# A helical minibinder against a formyl transferase domain

The starting design was an 87-residue minibinder set against a formyl transferase domain protein from Flavobacteriales. Every structure and outcome here reflects a computer model's view of the interface, and none was measured in a laboratory.

Target sequence: MTIHLIAHSFDYIGKRTRYIPRLGWLGYHPSLLPRHRGRSAIEWAIKMHDAITGGTVFWLNAGIDRGDIAYQDWCFIPPEYYLNPKERATDLWRDELLPMGLKLFETAFKDILNGVIKRTPQDKRFSTFEPDTNVKDIYKPDLLMLEQFAGEST

Starting design: MSKDKFTQEDVEELMKEFRKAVKKFSDNPDDDNKDDLFEELIKDGQKRFDKISKNNKNSEEGKEILDMMFEALFQFLEEQADFLEDS

Predicted complex (target, then binder):
């Protein structure tokens, strides 16, 4: 399914590798950037017992989820989600963060037409990056790991 | 219909179609025809934009906005597919 969708949509979806629009490309990340940059961001927000999470529409650049913020919104993480972060990340995406992102993109595209689209640099002091939870040999977490991710050693 | 420029209402109508596509994909995760359905929806969106922009003096800007919108839609479809594969 994913392979078929990507293959059939390549002419539209690959354009960001071929040219850059005058304003740039917008992306969506399902976290409150700069918090939880990178993969598995919804699961990490739940695993770390964040009280809220959200979605961020941002300008793509060479960094991983580091571009300027255009729009952000937030939602609560129900405390019962903490018991099963992986399954509940899928629920939170479907029920909150996917519709939120479509709403934020609609706002962004309207603002582009009106010439008022936003660009707010991310505050790097609050940036975090956690490892992908779908990698078989996940790096063990501890206090040293948190310091390591705050500095981002990639 | 007006052909002067790509408008707020045009964005709203295209976003309405994107929401329908995403919802249909989400509601029918096992549908073997999903790739064909999404391709058809993308083509219909492009056709609608081309019709609106045919006489539009800002067609280059409008085309860039449409490209940005479809790239954003692909991002959502890619993320949705990843969650379905993991579940």
């Amino acid at each position: 399914m994913t392979i078929h969708l990507i293959a059939h949509s390549f002419d539209y979806i690959g354009k960001r590798t071929r040219y850059i629009p005058r304003l740039g490309w917008l992306g969506y990340h399902p976290s409150l950037l700069p918090r939880h940059r990178g993969r598995s961001a919804i699961e990490w927000a739940i695993k770390m017992h964040d009280a809220i999470t959200g979605g961020t529409v941002f300008w793509l650049n060479a960094g991983i989820d580091r571009g300027d913020i255009a729009y952000q919104d937030w939602c609560f993480i129900p405390p019962e989600y903490y018991l099963n972060p992986k399954e509940r990340a899928t629920d939170l995406w479907r029920d909150e963060l996917l519709p939120m992102g479509l709403k934020l993109f609609e706002t962004a595209f309207k603002d582009i037409l009106n010439g008022v689209i936003k660009r707010t640099p991310q505050d790097k002091r609050f940036s975090t990056f956690e490892p992908d939870t779908n990698v078989k040999d996940i790096y063990k977490p501890d206090l040293l790991m948190l310091e390591q991710f705050a500095g981002e050693s990639t | 219909m007006s052909k002067d420029k790509f408008t707020q209402e045009d964005v709203e109508e295209l976003m309405k179609e994107f929401r329908k596509a995403v919802k249909k994909f989400s509601d029918n995760p096992d549908d073997d025809n999903k790739d064909d359905l999404f391709e058809e929806l993308i083509k219909d969106g492009q056709k609608r934009f081309d019709k609106i922009s045919k006489n539009n003096k800002n067609s280059e800007e409008g085309k860039e906005i449409l490209d940005m919108m479809f790239e954003a839609l692909f991002q959502f479809l890619e993320e949705q597919a990843d969650f379905l594969e993991d579940s």

Binder helix 3 supplied most of the interface. Its M68 lay among target P21, W25, L26, W59 and F109, while F76 and F83 flanked target W93. Helix 1 covered the target's surface from L98 to L113, and helix 2 touched target L5 and H8. Each mutant was compared with the parent sequence, the best design up to that point.

## Helices 2 and 3 and the target's N-terminal region

With E39Q and E71S, predicted binding moved neither up nor down. In helix 2, binder E39 had rested on target H8, whereas glutamine only grazed target Y12. In helix 3, serine kept E71's contact with target W25 but lost its salt bridge to target R16, suggesting that this ion pair was dispensable.

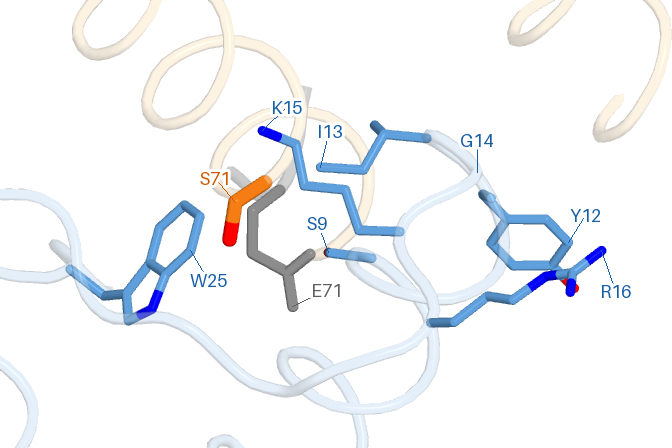
E71S near target R16 and W25, with the old side chain gray, the new one orange and target residues blue. Only one of the repeated predictions is pictured each time, with dashes for its possible hydrogen bonds; only those that persist from model to model count as bonds in the text.

The computed effect of L77F with L84A was null. Neither helix 3 position touched the target steadily before or after, which may explain the tolerance. Elsewhere, binder D82 gained a salt bridge to target R39 as binder D67 lost one to target K15.

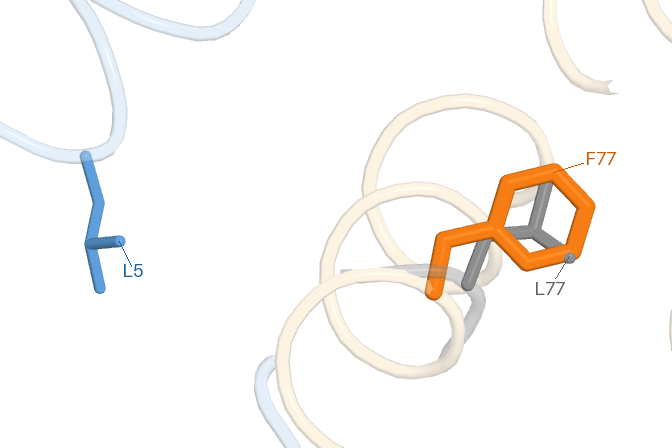
L77F, shown with target L5.

For Q75M, modelled binding persisted unchanged. Glutamine in helix 3 had hydrogen-bonded to the backbone of target Y28, and methionine instead leaned on target L60. Nonpolar contact apparently made up for the polar one.

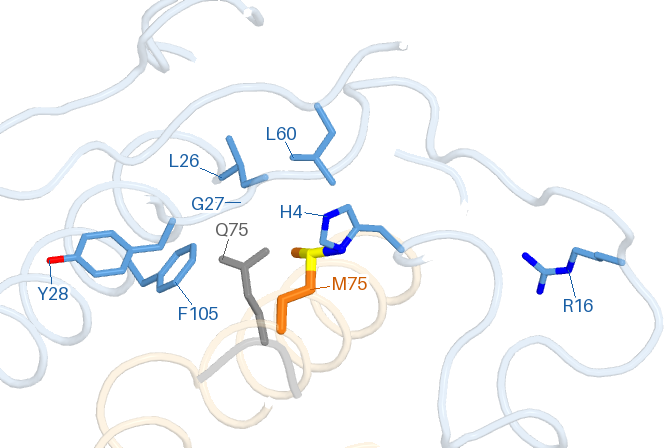
Q75M with target L26, Y28 and L60.

The mutant carrying E71H and F83L showed about the same predicted binding. Histidine gave up the salt bridge to target R16 and lay against target I13 and W25. Near the end of helix 3, the smaller leucine kept target W93 but lost I42, A89 and T90. Both substitutions could have been neutral, or their effects could have cancelled.

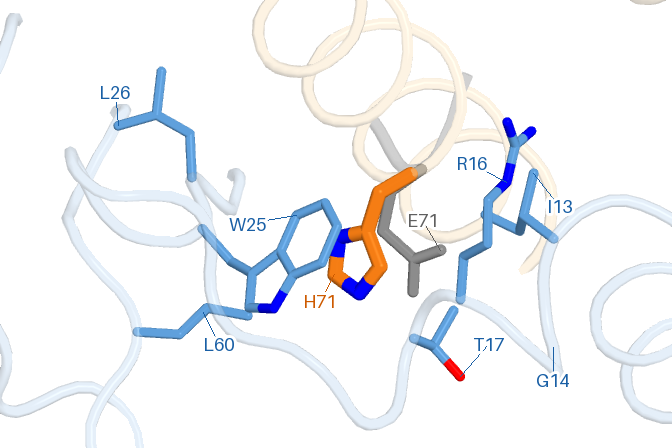
E71H with target I13, R16 and W25.

Q75D left computed binding level with the parent sequence. The short, charged aspartate exchanged the hydrogen bond to target Y28 for a salt bridge to target R16. Position 75 thus seemed to offer different partners to an amide, a thioether and a carboxylate.

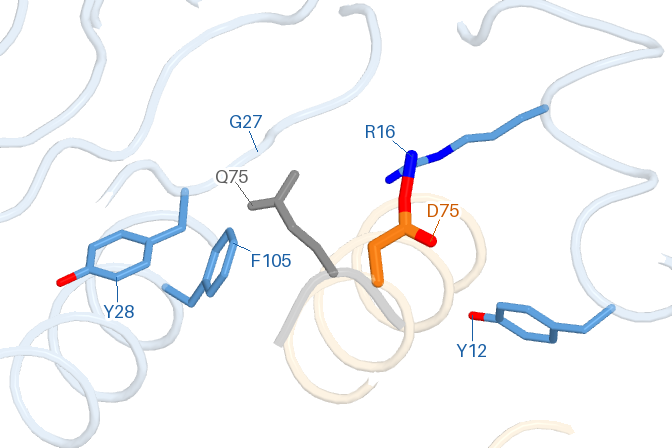
Q75D with target R16 and Y28.

D35K with E39Q, both in helix 2, had no appreciable predicted effect. Binder D35 had only brushed target M1, H4 and L5, and lysine found no lasting partner. Position 39 moved from target H8 to F10. Removing two negative charges appeared to matter little at this loosely engaged edge.

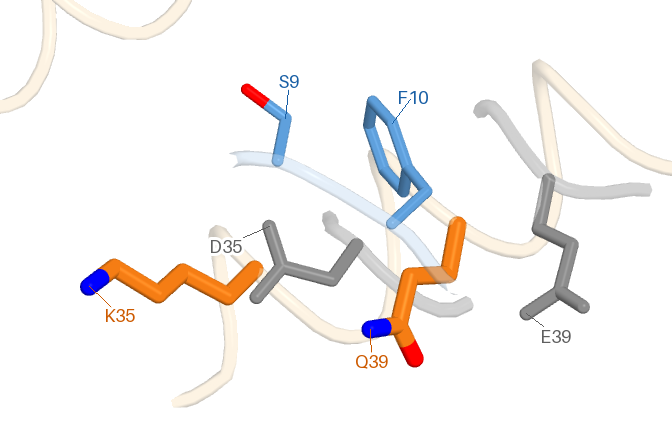
D35K and E39Q with target S9 and F10, the old binder laid onto the new pose.

For E71D, binding was expected to stay much as it was. Although one methylene shorter, aspartate preserved both the salt bridge to target R16 and the contact with target W25.

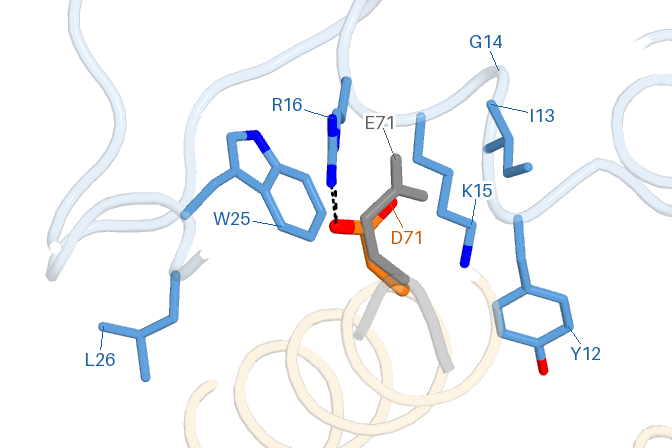
E71D with target R16 and W25.

## The surfaces around target W25 and F109

The E12D and M68I mutant showed essentially unchanged binding in the model. In helix 1, aspartate kept the salt bridge to target K110, though not the packing against it, and remained near the like charge of target E106. The branched isoleucine retained target P21, W25 and L26, added L23, and no longer reached W59 or F109. Binder M15 and L73 picked up target F109, perhaps compensating.

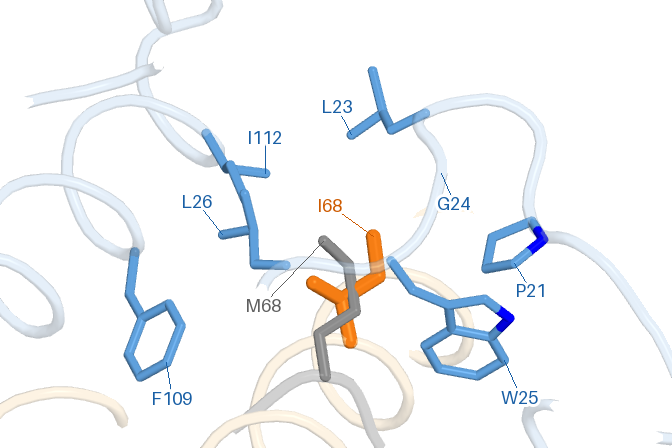
M68I with target P21, L23, W25, L26 and F109.

After T7Y and D67V, predicted binding moved downward. Position 7, in the loop before helix 1, skimmed target L113 with either side chain. In helix 3, valine still touched target Y19 and W25 but could form neither aspartate's hydrogen bond to Y19 nor its salt bridge to target K15. The pose shifted, and binder V11 left target F109. Lost polar anchoring was a plausible cause, although T7Y could not be excluded.

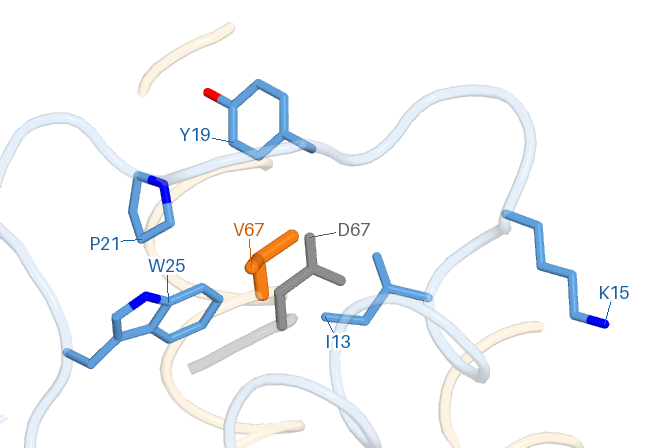
D67V with target K15, Y19 and W25.

The computed effect of D67S with F83Y was neutral. Serine also lacked the salt bridge to target K15, but it hydrogen-bonded to the backbone of target Y19, a residue with which binder E60 gained a hydrogen bond too. Tyrosine kept phenylalanine's contacts with target I42, T90 and W93, losing A89. The contrast with valine hinted that hydrogen bonding mattered more than charge at position 67.

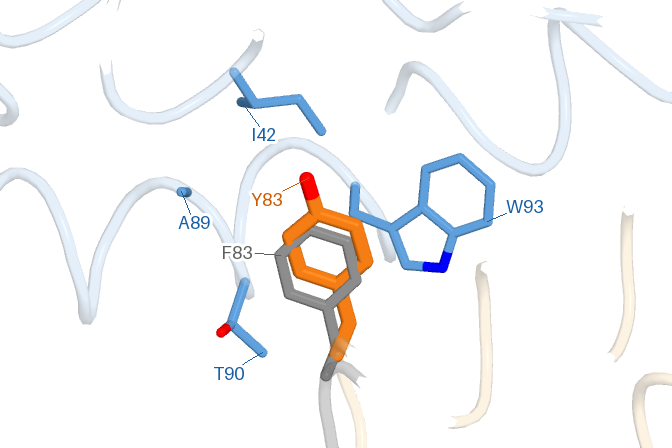
F83Y with target I42, A89, T90 and W93.

For E71H with F74Y, predicted binding improved, and this mutant became the parent sequence. Histidine traded the salt bridge to target R16 for packing against target I13, T17 and W25, while tyrosine held target I13 more loosely than phenylalanine had. Binder D50 took over the pairing with target R16, and binder Q46 hydrogen-bonded to the backbone of target Y12. Because E71H had been neutral alongside F83L and F74Y was never tried alone, neither substitution could take sole credit.

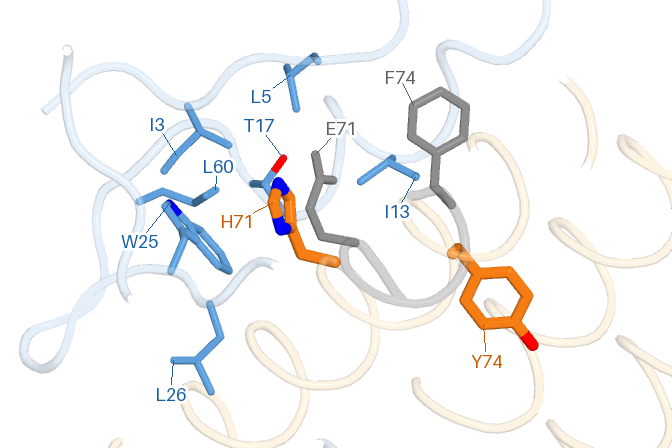
E71H and F74Y with target I13, T17 and W25.

## Helix 1 and target E106

The M15E mutant showed poorer predicted binding. Methionine had lain across target L102 and E106. Glutamate lost the leucine and placed a negative charge beside target E106, which already had binder E12 nearby. Repulsion and lost hydrophobic cover probably both contributed. The new contacts made by binder Q46 and D50 also disappeared.

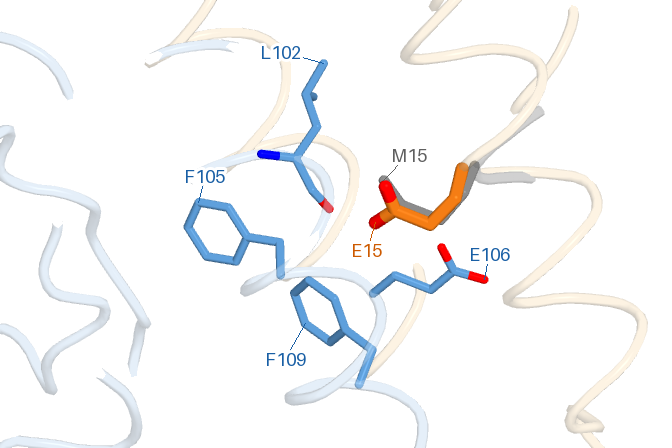
M15E with target L102, F105, E106 and F109.

## Along helix 3

With K63Q, modelled binding moved upward, and the substitution joined the parent sequence. Lysine had made no stable contact, and glutamine merely grazed target Y19, so local contacts did not explain the gain. Farther away, binder M15 and A72 gained target F109 and binder M68 gained target I112, although binder Q8 and Q46 lost hydrogen bonds. Removing a positive charge may have eased the approach to the target's K15 and R22 region.

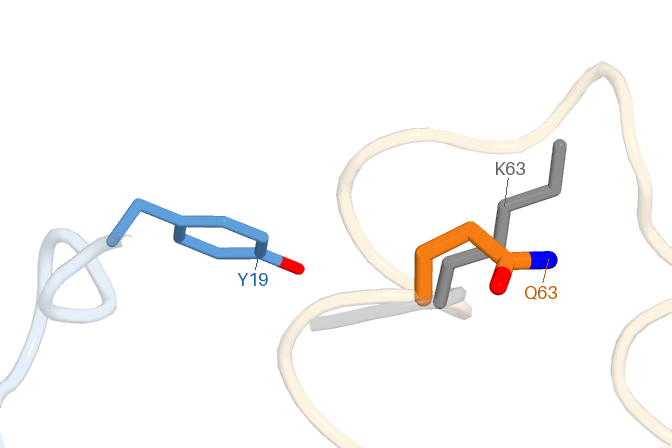
K63Q with target Y19.

The predicted effect of F70K was unfavorable. The phenyl ring had rested on target I13, whereas lysine only brushed target Y12. Binder L73 also parted from target F105 and F109, and binder M15 from target F109. A flexible, charged side chain seemed a poor replacement for a ring on this nonpolar spot.

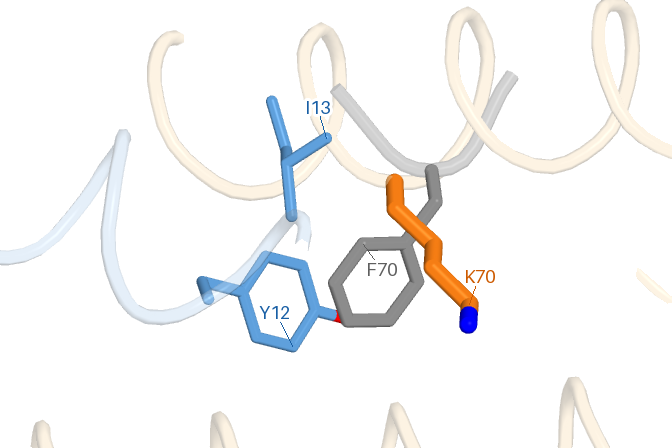
F70K with target Y12 and I13.

For E79D, computed binding remained about the same, and the substitution was not kept. By then glutamate had only a faint contact with target Y28, so the shorter aspartate, which had no steady partner, gave up little.

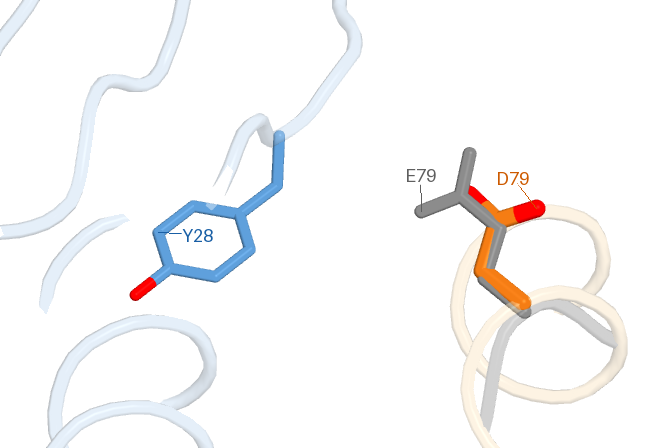
E79D with target Y28.

## The interface as a whole

The best design carried K63Q, E71H and F74Y. It was predicted to bind better than the starting design, with a confidently modelled interface.

Final design: MSKDKFTQEDVEELMKEFRKAVKKFSDNPDDDNKDDLFEELIKDGQKRFDKISKNNKNSEEGQEILDMMFHALYQFLEEQADFLEDS

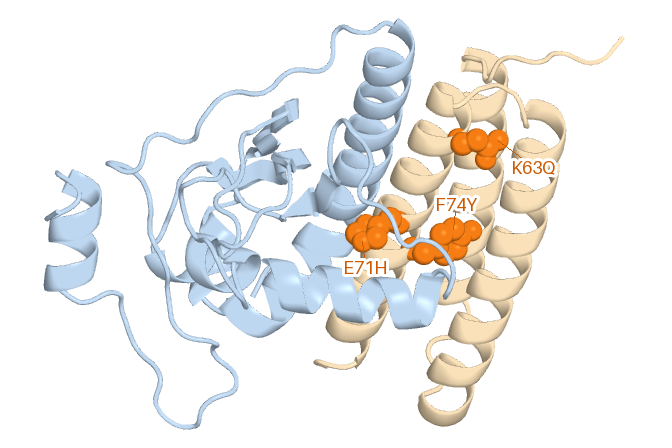
The final complex, with the target pale blue, the binder pale orange and side chains that differ from the start as orange spheres.

The predictions favored a broad hydrophobic face. Binder F6, V11, M15, I65, M69, A72 and L73 covered target L102, F105, F109, I112 and L113, while binder F76 and F83 met target W93 and its neighbors. Of these positions, only 15 and 83 were varied. Position 15 favored methionine over an acid beside target E106, and position 83 accepted leucine or tyrosine in double mutants. Binder E12 and R19 paired with target K110 and E106, respectively.

Toward the target's N-terminal region, the predictions favored a nonpolar side chain at binder position 68, phenylalanine at 70, histidine at 71 together with tyrosine at 74, and glutamine over lysine at 63. More tentatively, they favored a residue at 67 able to hydrogen-bond to target Y19. Positions 35, 39, 75, 77, 79 and 84 tolerated the substitutions tried. The changes to avoid were charged side chains in place of nonpolar contacts, as at 15 and 70, and the combination of T7Y with D67V.